Q: The target is a DUF3168 domain-containing protein from Actinomycetes.

Target sequence: MTGPLPVPVDVVELVLGVLRPLLAACPEPVLAGLKVSTETGHGPQGGPPSLPWLRLTEEGHTWRWPAVQRVVLRLTCWHRTDHDAKAAVGLALALLCTLRGTRGLLDAEPIAGPIAAPDPHTRKPLATATVAVHVRTPARP

Starting nanobody sequence: QVQLVESGGGLVQPGRSLRLSCAASGYTFTILAMAWYRQAPGKQRELVASILIGDLTNYADSVKGRFTISRDNGKNTVYLQMNSLKPEDTAVYYCNVDNTDYWGQGTQVTVSS

A: Every structure here, and every verdict on whether a change helps or harms binding, is computed rather than measured.

Q: With residues numbered sequentially along each chain, what does the nanobody mutation Asn99Asp do?

A: Asn99, in CDR3, rests against target Ala24. Predicted affinity decreases sharply, and the variant has no reliable docked position. A negative charge may be poorly tolerated beside this nonpolar helix surface.

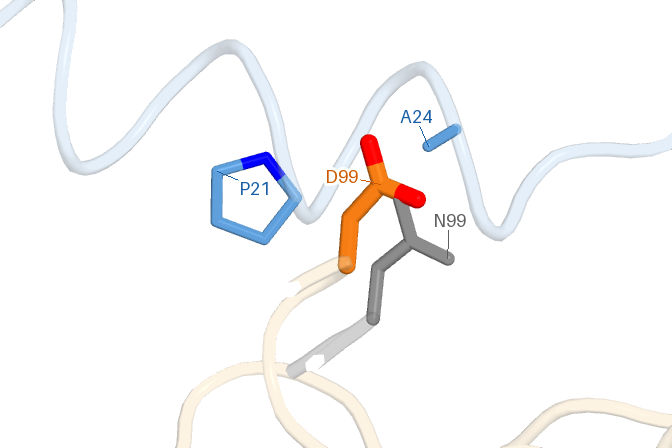
Asn99Asp near target Pro21 and Ala24, with the old side chain gray, the new one orange and target residues blue. Throughout, dashed lines are the polar contacts of just the one model drawn; a bond that most other predictions lack is treated as absent in the text.

Q: What about Tyr27Arg, in CDR1?

A: Tyr27 only grazes target Arg103. The variant ranks far lower than the incumbent, the best design so far. Arg27 makes no consistent target contact; it may be repelled by Arg103, or the loop may need the tyrosine for its shape.

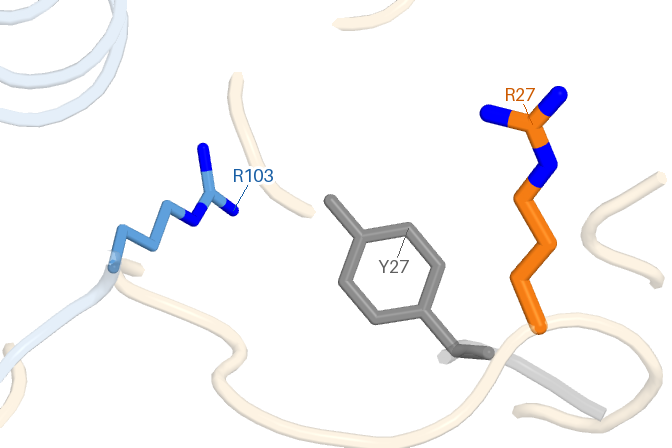
Tyr27Arg with target Arg103.

Q: And Ala33Leu together with Leu52Asp?

A: Ala33, in CDR1, brushes target Pro21 and Ala25, while Leu52, in CDR2, lies against target Leu22. Predicted affinity is much lower, and the binding mode becomes uncertain. Crowding at 33 or a charge against a hydrophobic patch could each be responsible.

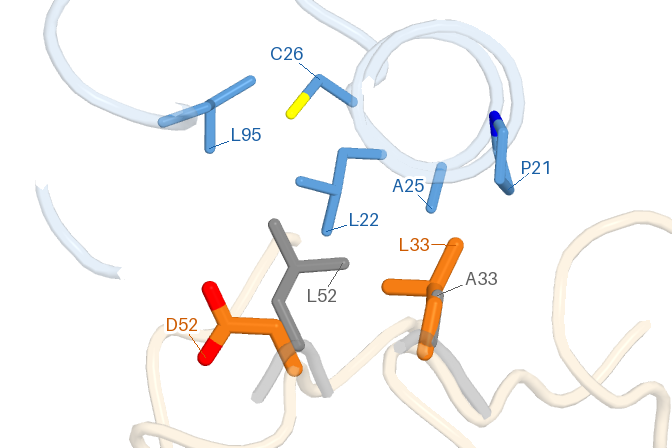
Leu52Asp and Ala33Leu, laid onto the earlier pose, near target Pro21, Leu22 and Ala25.

Q: How does Ala33Pro fare with Ile53Leu?

A: Ala33 sits at the edge of target Pro21 and Ala25, and Ile53, in CDR2, contacts target Thr102. The pair ranks far lower, with no dependable placement. Proline may distort the backbone, though its effect cannot be separated from the leucine's.

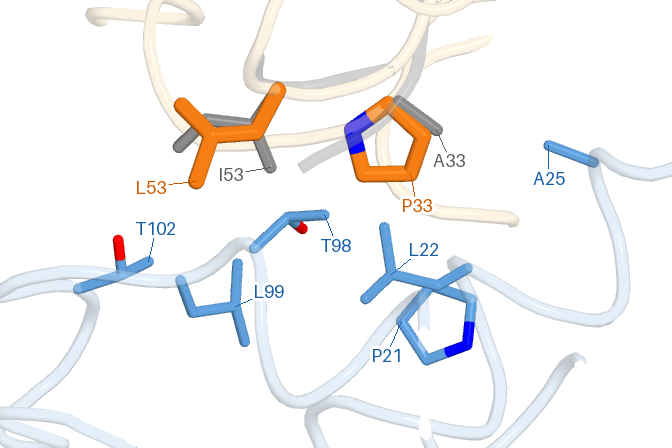
Ile53Leu and Ala33Pro, laid onto the earlier pose, near target Pro21, Ala25 and Thr102.

Q: What happens with Asn58Met and Tyr59Leu, both in CDR2?

A: Asn58 leans on target Pro27, which Tyr59 just skims. Predicted affinity increases, and this becomes the incumbent. Met58 reaches target Cys26 as well as Pro27, the binder's framework Leu47 also gains Cys26, and Leu59 stays peripheral. A flexible nonpolar side chain plausibly suits this loop better than an amide, although neither mutation is tested alone.

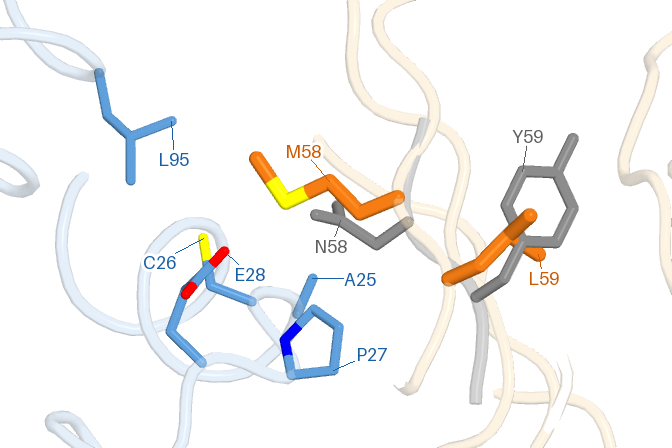
Asn58Met and Tyr59Leu near target Cys26 and Pro27.

Q: What comes of combining Phe29Gln, Leu32Trp and Leu52Val?

A: In CDR1, Phe29 lies along target Arg103, and Leu32 touches target Val18, Pro21 and Arg103. Leu52 meets target Leu22. The round brings a large decrease in predicted affinity and no trustworthy pose. Tryptophan may be too bulky or valine too short, but three contacts change at once.

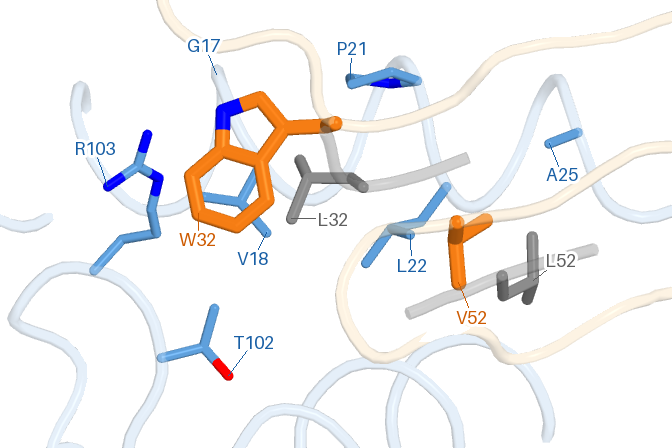
Leu32Trp and Leu52Val near target Val18, Pro21, Leu22 and Arg103.

Q: And Thr30Met on its own?

A: Thr30, in CDR1, makes a backbone hydrogen bond with target Arg103. The variant ranks far lower. Met30 touches target Thr102 instead, the hydrogen bond disappears, and binder Leu32 loses target Pro21. The larger side chain seems to shift how CDR1 sits.

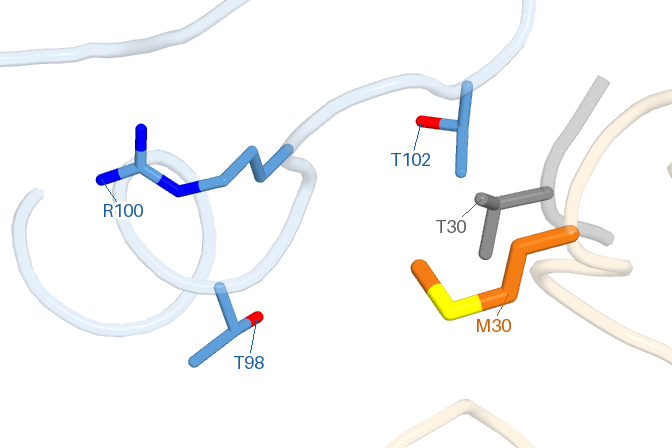
Thr30Met, with the old binder laid onto the new pose, near target Thr98, Arg100 and Thr102.

Q: What does Asn99Ile do?

A: It replaces the asparagine resting on target Ala24, and predicted affinity is lower. Ile99 spreads across target Pro21, Ala24 and Ala25, while binder Leu32 loses Pro21. That trade may be unfavorable, but the contacts do not clearly explain the decrease.

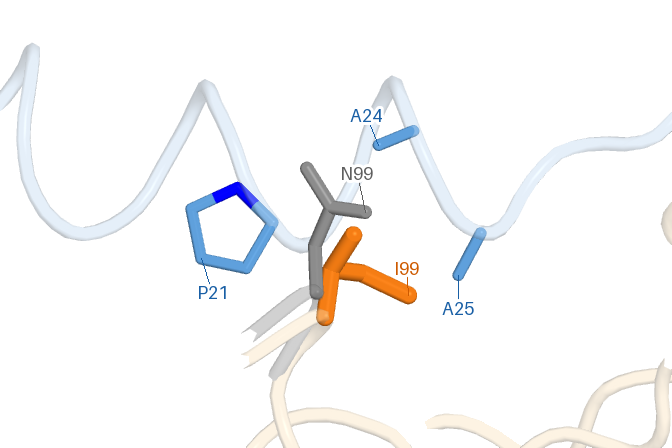
Asn99Ile with target Pro21, Ala24 and Ala25.

Q: How about Ala33Val, Ile53Leu and Asp98Tyr together?

A: Ala33 grazes target Pro21 and Ala25, and Ile53 meets target Thr102. Asp98, in CDR3, touches target Pro21 and forms a salt bridge with target Arg103. Predicted affinity decreases greatly, leaving the docking unresolved. Tyrosine cannot keep that salt bridge, a plausible cause, though Ile53Leu now appears in two low-ranking variants.

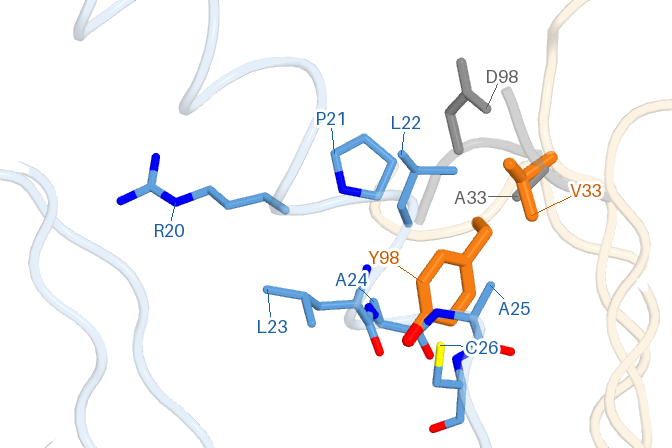
Asp98Tyr and Ala33Val, laid onto the earlier pose, near target Pro21, Ala24 and Ala25.

Q: What is the effect of Phe29Glu?

A: Phe29 has its ring against target Arg103. With glutamate the design ranks higher and takes over as the incumbent. Glu29 still lies along the arginine and adds a salt bridge to it, so charge pairing probably explains the gain.

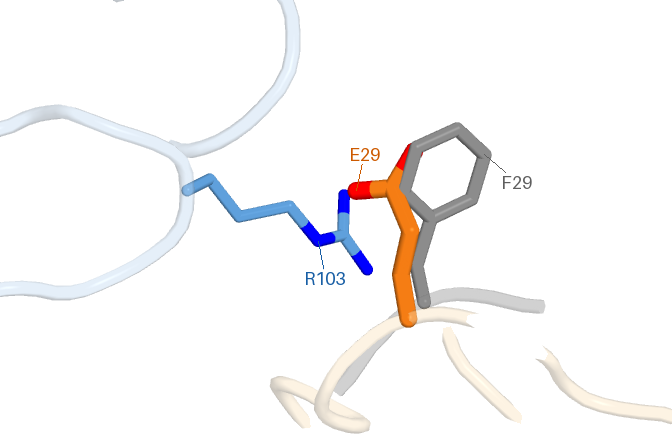
Phe29Glu with target Arg103.

Q: And Leu32Tyr with Ser50Lys and Leu52Gln?

A: Leu32 contacts target Val18, Pro21 and Arg103, and Leu52 contacts target Leu22. Ser50, in CDR2, sits against target Ala25 and hydrogen bonds to its backbone. This combination ranks far lower, and no convincing complex emerges. Lysine may not fit where serine does, and both leucines give way to more polar residues, so the cause is ambiguous.

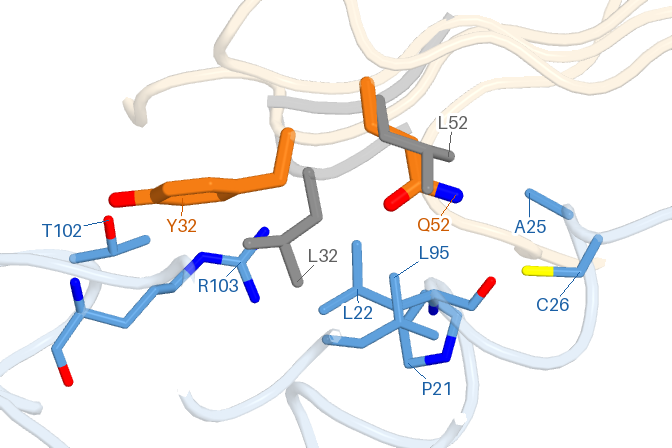
Leu32Tyr and Leu52Gln, laid onto the earlier pose, near target Pro21, Leu22 and Arg103.

Q: What about Leu52Ala and Leu56Gly?

A: Leu52 rests on target Leu22, and Leu56, also in CDR2, is just within reach of target Leu95. Predicted affinity is far lower, with the binder's position uncertain. Trimming both likely uncovers the hydrophobic patch, and glycine may loosen the loop.

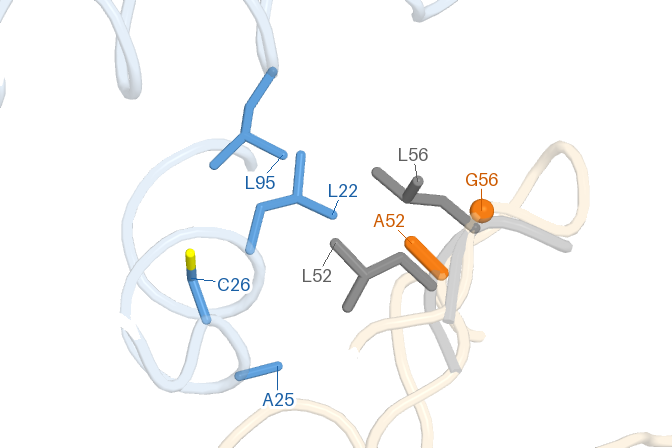
Leu52Ala and Leu56Gly near target Leu22 and Leu95.

Q: How do Ala33Val, Leu52Tyr and Asp101Glu fare?

A: Ala33 brushes target Pro21 and Ala25, Leu52 meets target Leu22, and Asp101, in CDR3, has no lasting target contact. Predicted affinity increases, and all three mutations enter the incumbent. Tyr52 covers target Leu22, Ala25 and Leu95 and hydrogen bonds to the backbone of target Leu22, Ala25 and Cys26. Val33 settles against Pro21 and Ala25, while Glu101 stays clear. Binder Leu32 and Asp98 lose Pro21, and Ile53 loses Thr102. Tyrosine plausibly compensates, its ring covering nonpolar surface while its hydroxyl reaches the backbone where the helix ends.

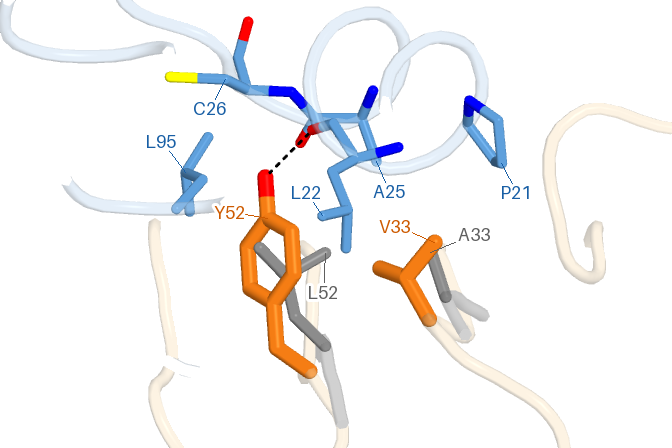
Leu52Tyr and Ala33Val with target Pro21, Leu22, Ala25, Cys26 and Leu95.

Q: What if Val33Ala restores the alanine?

A: Val33 fits against target Pro21 and Ala25. Predicted affinity is essentially unchanged, and the incumbent keeps valine. Ala33 hardly reaches those residues, but binder Asp98 regains Pro21. Valine thus seems dispensable, pointing to Tyr52 for the previous gain, although Glu101 is not tested separately.

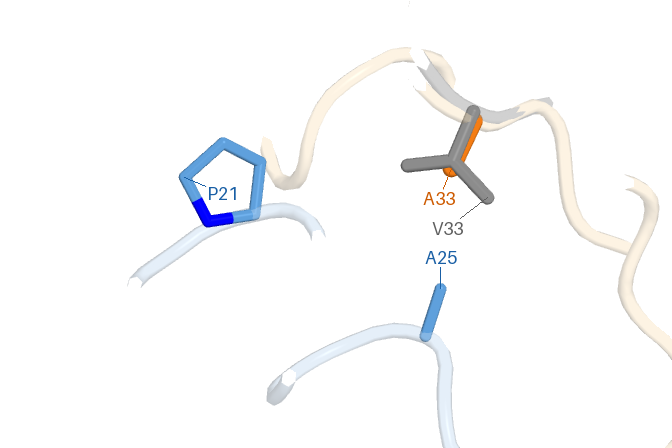
Val33Ala with target Pro21 and Ala25.

Q: And Thr30Ile with Met58Thr?

A: Thr30 has its backbone hydrogen bond with target Arg103, and Met58 spans target Cys26 and Pro27. The variant ranks far lower. Ile30 keeps the hydrogen bond, but Thr58 reaches only Pro27, and binder Leu47 also loses Cys26. That undoes the contacts gained with methionine, a likely cost, though a larger residue at 30 may hurt too.

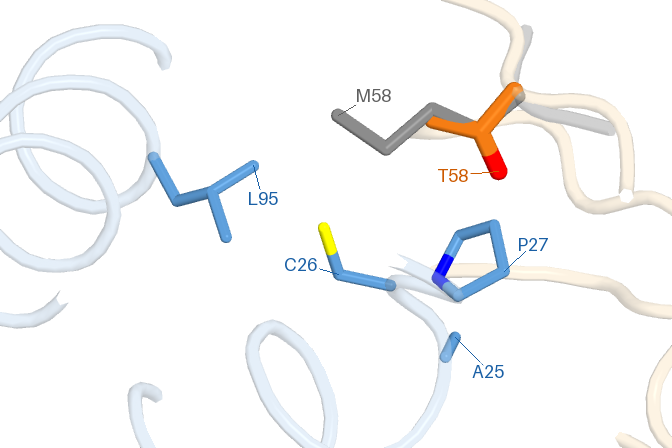
Met58Thr near target Cys26 and Pro27.

Q: What do Val33Leu and Ser50Arg do?

A: Val33 touches target Pro21 and Ala25, and Ser50 hydrogen bonds to the backbone of that same alanine. There is a steep decrease in predicted affinity, and the complex cannot be modelled with confidence. Both side chains grow toward Ala25, so crowding is a reasonable guess.

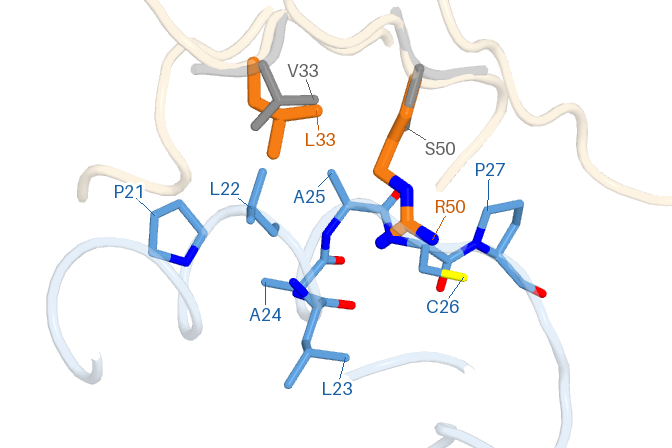
Ser50Arg and Val33Leu, laid onto the earlier pose, near target Pro21 and Ala25.

Q: What about Tyr52Glu?

A: Tyr52 lies over target Leu22, Ala25 and Leu95 and bonds to the nearby backbone. Glutamate ranks far lower and yields no reliable pose. It probably gives up the ring's coverage while placing a negative charge among leucines and backbone carbonyls.

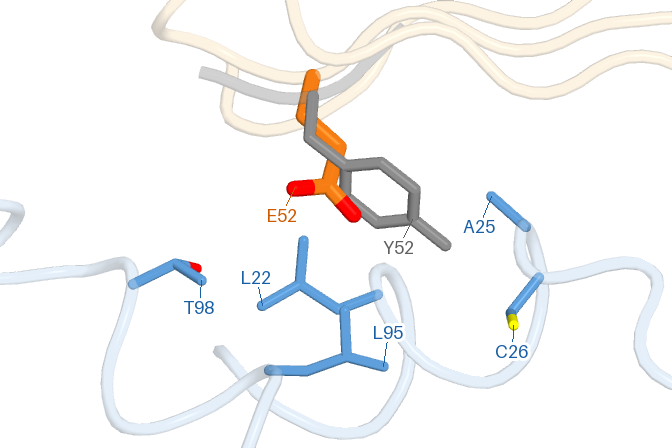
Tyr52Glu near target Leu22, Ala25, Cys26 and Leu95.

Q: And Leu32Gln, Leu59Lys and Asn99Val together?

A: Leu32 contacts target Val18 and Arg103, Leu59 skims target Pro27, and Asn99 now touches target Pro21 and Ala24. Predicted affinity is much lower. Gln32 moves to target Leu99 and Thr102 and hydrogen bonds to the backbone of target Arg100, while binder Glu29 loses its salt bridge. Val99 adds target Ala25, and Lys59 remains marginal. A displaced CDR1 may be the main cost, though the mutations are not separated.

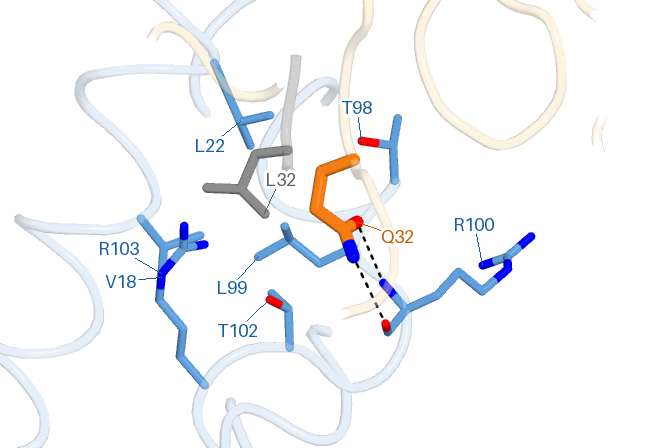
Leu32Gln near target Val18, Leu99, Arg100, Thr102 and Arg103.

Q: Which design ranks highest overall?

A: The incumbent carrying Phe29Glu, Ala33Val, Leu52Tyr, Asn58Met, Tyr59Leu and Asp101Glu. Its predicted affinity is far higher than the starting design's, and its interface is modelled with confidence.

Final sequence: QVQLVESGGGLVQPGRSLRLSCAASGYTETILVMAWYRQAPGKQRELVASIYIGDLTMLADSVKGRFTISRDNGKNTVYLQMNSLKPEDTAVYYCNVDNTEYWGQGTQVTVSS

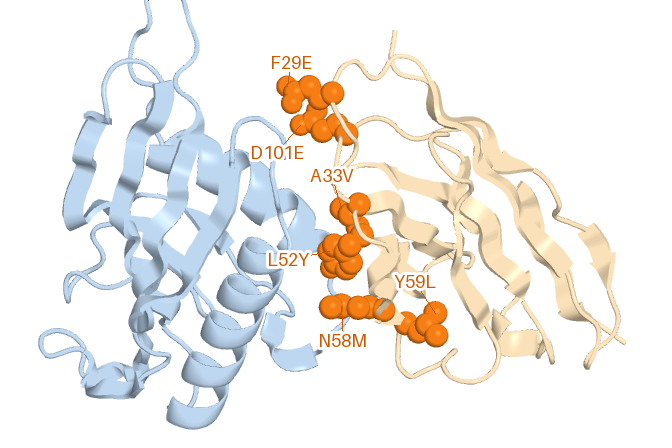
The whole final complex, with the target pale blue, the binder pale orange and side chains that differ from the start as orange spheres.

Q: What does this target want from a binder?

A: The predictions favor nonpolar coverage of the target's helix from Val18 to Ala25 and the loop that follows, with acidic partners for its Arg103. On the binder, that means tyrosine at 52 for both packing and backbone hydrogen bonds, and methionine at 58 beside Leu47 over target Cys26 and Pro27. Glu29 and Asp98 pair with Arg103, Thr30 hydrogen bonds to it, and Leu32 links it to target Val18. Small residues appear to suit the space around target Ala25: serine at binder position 50, and alanine or valine at 33.

The predictions disfavor glutamate at binder position 52, arginine at 27, methionine at 30, and aspartate or isoleucine at 99. Bulk at 33 or 50 and replacements for Leu32 also rank low, though only in combinations. Extra contacts alone are no guide to predicted affinity, especially when they come at the expense of those CDR1 already makes.